The binder covered a largely nonpolar surface of thymidylate kinase, formed by helices, a short strand and neighboring loops. It was a 94-residue minibinder that met this surface with its first and fourth helices.

Target: MIIVEGPDGAGKTTLIKSIQELTGFGIAPRVVSKETKALFDLKVWVEDNLDLGPHDAIYDRYRLISEFIYGPILRTTQQPGFTDIDWVLHNTKKLYKRLDPIVIYCLPPLEVIKGNLENDPDNTQVVNHIEQIYTAYLNKVAMDALLRPTRTIIHDYTDTYPGETEGFVLGLLADRKAERNTQ

Starting binder: RRRRRRRRRRAFGVFFRAIRRLAKLYGLYGDFKELHEDFLDAFDDDDDDDDDSFDDLFELLIDLLKKLFGNVDADDAEAFLENLNLAFEFIRFD

All structures were computed, and every effect on binding came from calculation rather than experiment. Each step made a pair of binder substitutions in the parent sequence, the best design up to that point.

The first step changed V to I at position 14, which lay against target A145 and I154, and I to A at position 91, which touched target L147. Predicted affinity fell sharply. No reliable pose emerged, leaving the cause unclear.

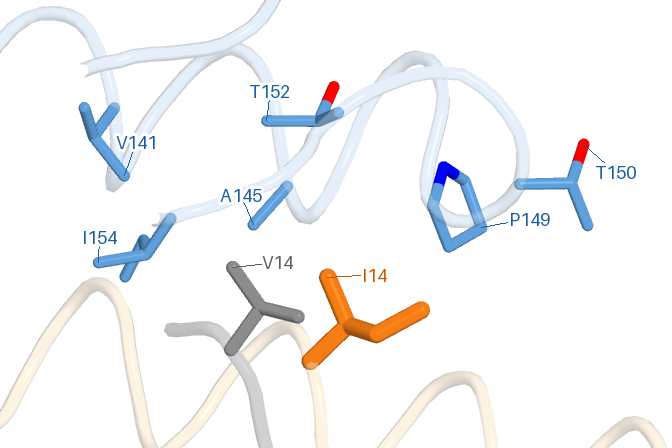
V to I at position 14 near target A145 and I154, with the old side chain gray, the new one orange and the target blue. Throughout, dashed lines are the polar contacts of just the one model drawn; the text follows the consensus of the predictions, so the two can differ.

Next came R to E at position 7, beside target P149, and F to Y at position 88, which had no steady contact. The variant was predicted to bind better and became the parent sequence. E7 rested on target T150, while Y88 still lacked a steady partner. Glutamate may have eased repulsion within the arginine-rich first helix, though neither substitution was tested alone.

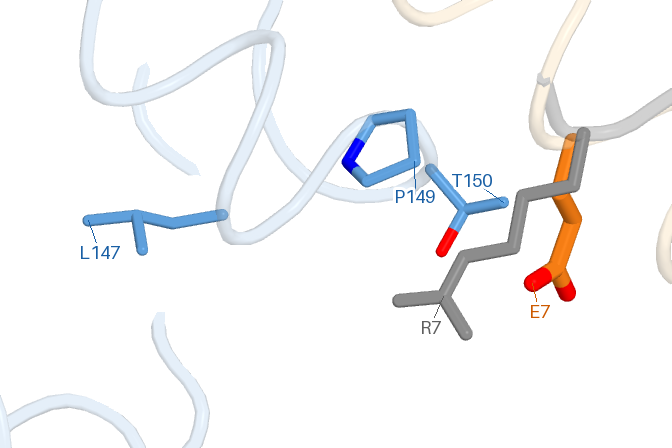
R to E at position 7, with target P149 and T150.

Step three changed R to N at position 10 and F to Y at position 12. R10 had hydrogen-bonded to the backbone of target P149 and T152 and leaned on P149 and F168, while F12 touched target L146. Modelled engagement faded greatly. N10 only grazed P149 and T152, probably being too short, and Y12 held no lasting contact.

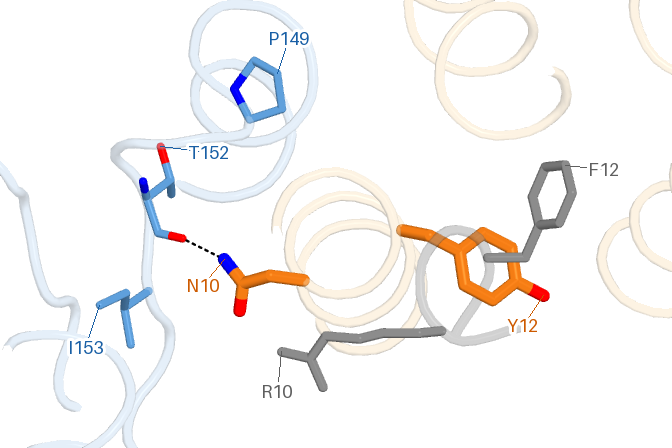
R to N at position 10 and F to Y at position 12, with target P149 and T152.

Step four combined V to L at position 14, over target A145 and I154, with R to Y at position 21. R21 had hydrogen-bonded to target Y134 and the backbone of L107 and P108, touched L138 and formed a salt bridge with D156. Computed affinity dropped steeply, and the binder's placement became uncertain. Tyrosine could not have kept the salt bridge, one plausible cause.

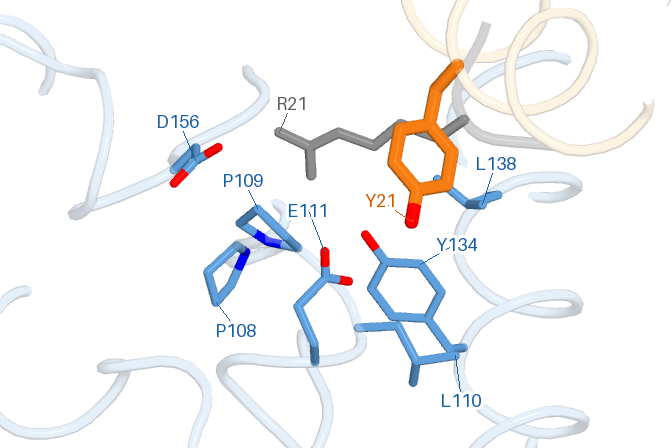
R to Y at position 21, with target Y134, L138 and D156.

Step five made R to S at position 10, the link to the target backbone, and F to I at position 12, beside target L146. The prediction was far worse than for the parent sequence, with no dependable pose. Serine presumably lacked arginine's reach.

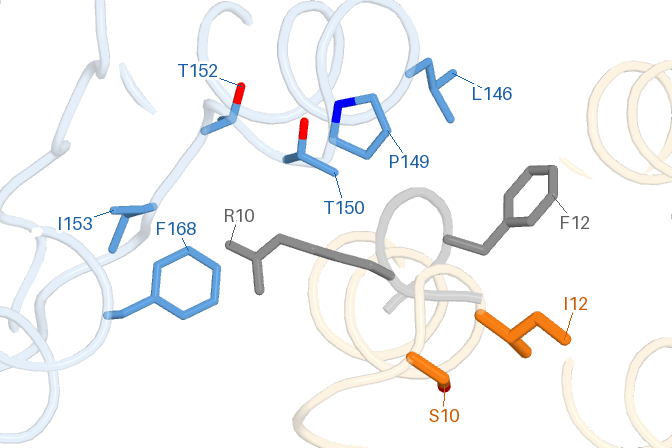
R to S at position 10 and F to I at position 12, with target L146, P149 and T152.

Step six changed A to V at position 18, against target A142, and F to N at position 90, against target L89 and K93. Expected engagement weakened greatly, and no clear complex formed. Valine may have crowded a close fit, or asparagine may have suited the leucine poorly.

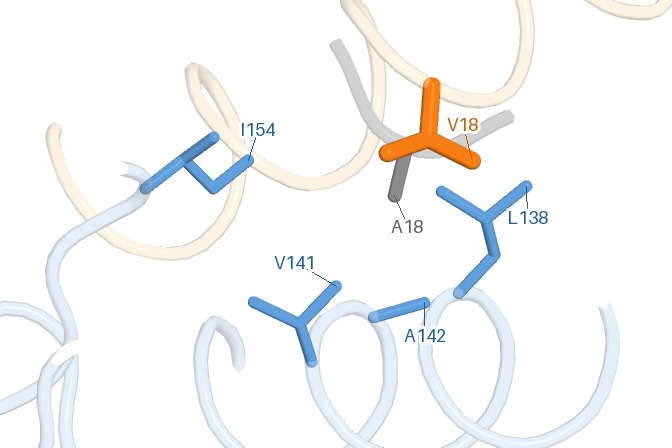
A to V at position 18, with target V141 and A142.

Step seven paired R to Q at position 10, by target P149 and T152, with L to D at position 22, which lay on target T135 and L138. Affinity was predicted to diminish greatly. The model found no settled pose. A shorter hydrogen-bond donor and a charge beside leucine were both possible causes.

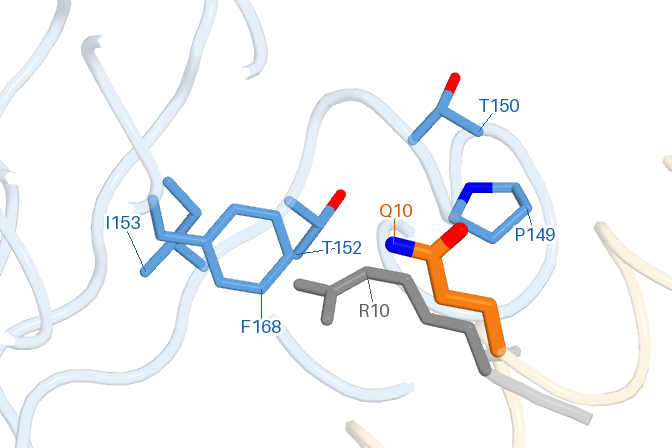
R to Q at position 10, with target P149, T152 and F168.

Step eight made R to I at position 10, the backbone-bonding site, and A to I at position 11, which touched target L146 and P149. Computed binding was far poorer. I10 merely brushed target P149 and T150, and I11 kept only P149. Binder E7 and F12 also lost contact, despite a new salt bridge between binder D94 and target K93. Isoleucine's inability to replace arginine's hydrogen bonds probably contributed.

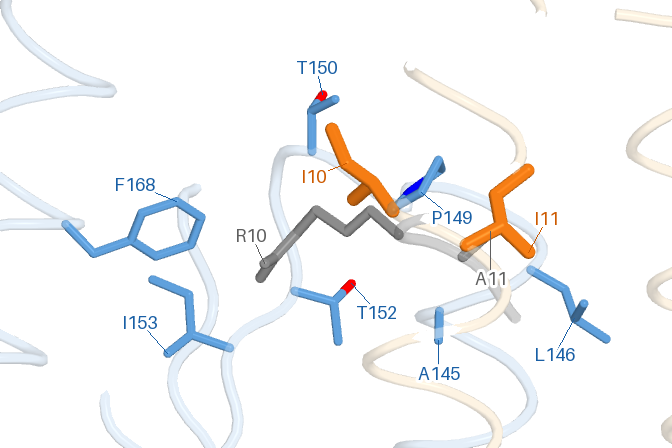
R to I at position 10 and A to I at position 11, with target L146, P149 and T152.

Step nine returned to V to I at position 14, over target A145 and I154, now with F to V at position 90, against target L89 and K93. Modelled engagement strengthened, and the variant became the parent sequence. I14 additionally reached target T152. V90 kept L89 and made a backbone hydrogen bond to K93, while binder A87 and I91 gained contacts nearby. Isoleucine may have filled its site better, and losing the ring may have let the fourth helix settle closer.

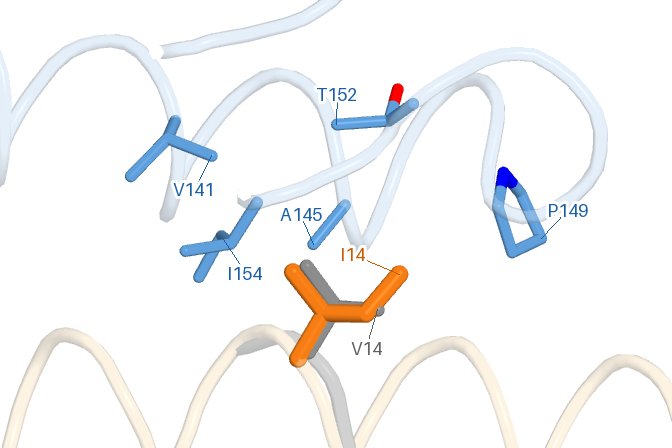
V to I at position 14, with target A145, T152 and I154.

Step ten changed A to Y at position 11, against target P149, and F to Q at position 93, which skimmed target K93, L147 and R148. Predicted affinity declined sharply, and the pose was unresolved. Tyrosine may have been too bulky for a site suited to alanine.

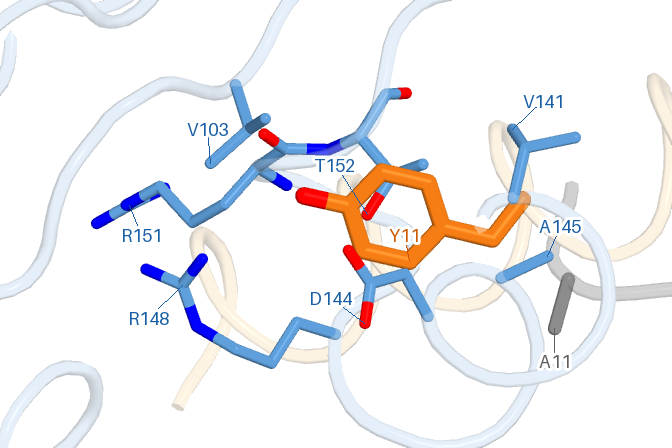
A to Y at position 11, with target A145, R148 and T152.

Step eleven made R to A at position 10, bonded to target P149 and T152, and F to S at position 93, at the interface's fringe. The variant was computed to be far worse than the parent sequence. A10 scarcely reached P149, and binder E7 left target T150. S93 made a backbone hydrogen bond to target K93, apparently too little to offset the lost arginine.

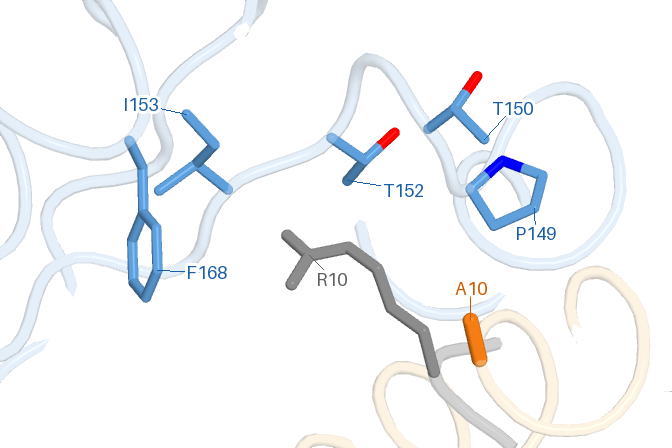
R to A at position 10, with target P149, T152 and F168.

Step twelve combined L to I at position 22, on target T135 and L138, with Y to K at position 88, lightly touching target L147. Predicted engagement faded greatly, without a trustworthy pose. The old contacts did not explain so large an effect.

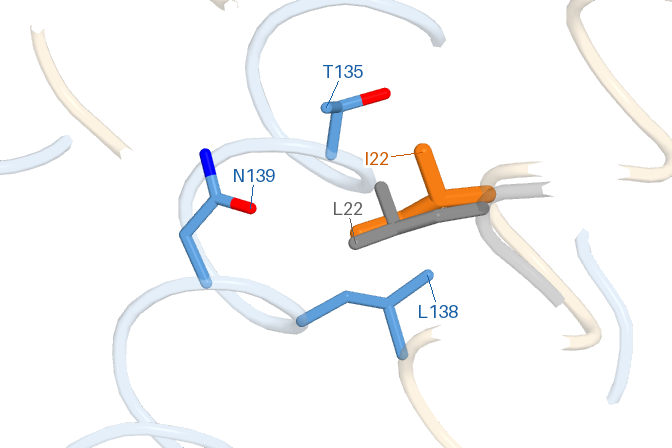
L to I at position 22, with target T135 and L138.

Step thirteen made Y to E at position 88 and F to E at position 93, both of which had grazed target L147. Modelled affinity fell steeply, and the binder found no definite placement. Charges may have been unwelcome beside this leucine, or the rings may have supported the binder's own fold.

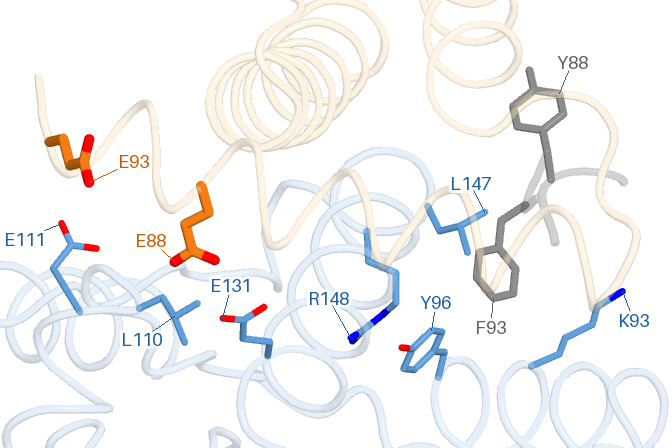
Y to E at position 88 and F to E at position 93, with target K93, L147 and R148.

Step fourteen changed F to I at position 15, on target A142 and L146, and I to A at position 91, on target L89, T92, K93 and L147. Predicted binding improved, making this the parent sequence. I15 added target A145, whereas A91 retained only L147. Binder I14 gained target V141, and binder A18 moved from A142 to L138, suggesting that smaller side chains let the helices reseat. Both substitutions from the first step were now present, so their effect apparently depended on the surrounding residues.

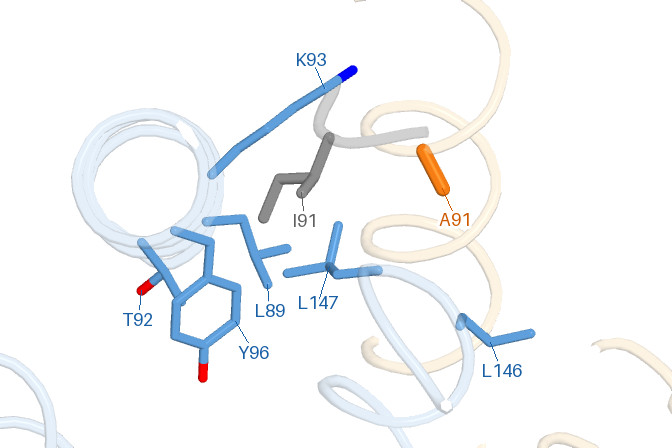
I to A at position 91, with target L89, K93 and L147.

Step fifteen made L to D at position 22, by now only brushing target T135 and L138, and D to E at position 94, salt-bridged to target K93. Computed engagement weakened greatly. D22 stayed marginal, E94 lost the salt bridge, and binder R21, D76 and F80 each lost some packing. Aspartate may have disturbed the patch around L138, or glutamate's extra length may have spoiled the charge pair.

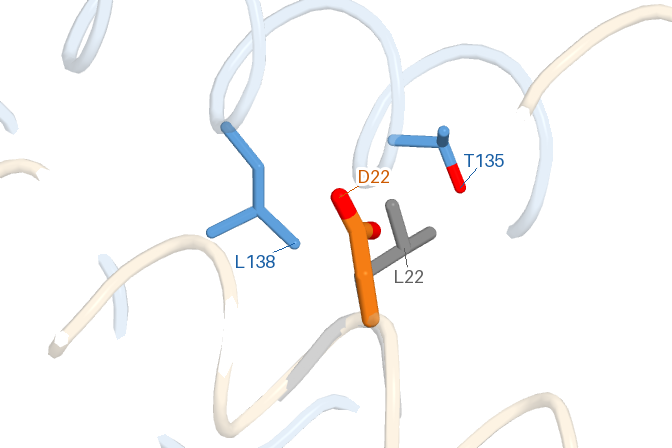
L to D at position 22, with target T135 and L138.

Step sixteen paired A to I at position 11, against target P149, with R to K at position 21, which engaged target L107, Y134, L138 and D156. Expected affinity dropped sharply, and no convincing pose remained. Lysine kept the charge but lacked arginine's broad hydrogen-bonding group, and isoleucine may have crowded the proline.

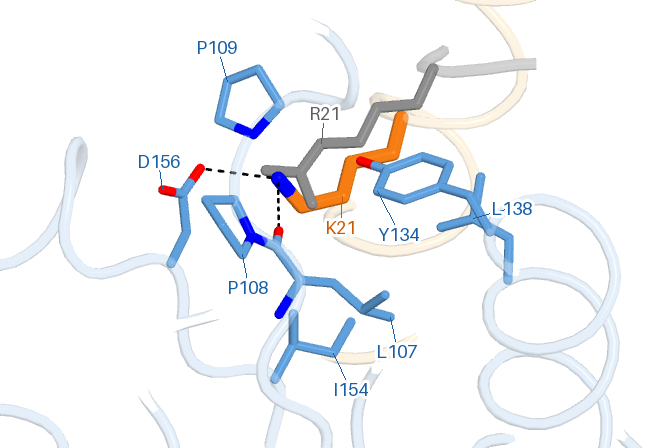
R to K at position 21, with target L107, Y134 and D156.

The best design came from step fourteen and carried E7, I14, I15, Y88, V90 and A91. It was predicted to bind far better than the starting binder, with a confidently modelled interface.

Final binder: RRRRRRERRRAFGIIFRAIRRLAKLYGLYGDFKELHEDFLDAFDDDDDDDDDSFDDLFELLIDLLKKLFGNVDADDAEAFLENLNLAYEVARFD

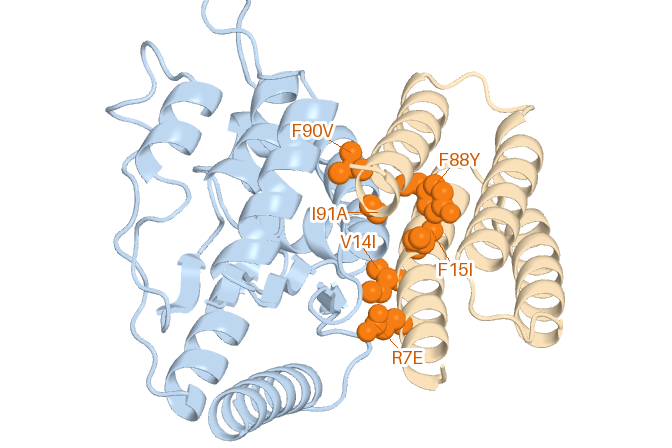
The final complex, with the target pale blue, the binder pale orange and the substituted side chains as orange spheres.

Because substitutions came in pairs, individual preferences remained inferences. The predictions favored a nonpolar center, with binder I14 and I15 covering target V141, A142, A145, L146 and I154, and small alanines at positions 11 and 18. Arginines flanked this center, binder R10 bonding to the backbone of target P149 and T152, and binder R21 reaching target L107 and D156. On the fourth helix, the predictions favored compact V90 and A91 against target L89 and L147, followed by D94 paired with target K93. They disfavored variants that replaced either arginine, enlarged position 11 or 18, gave up leucine at position 22, or traded the aromatic rings at positions 88 and 93 for nonaromatic polar side chains.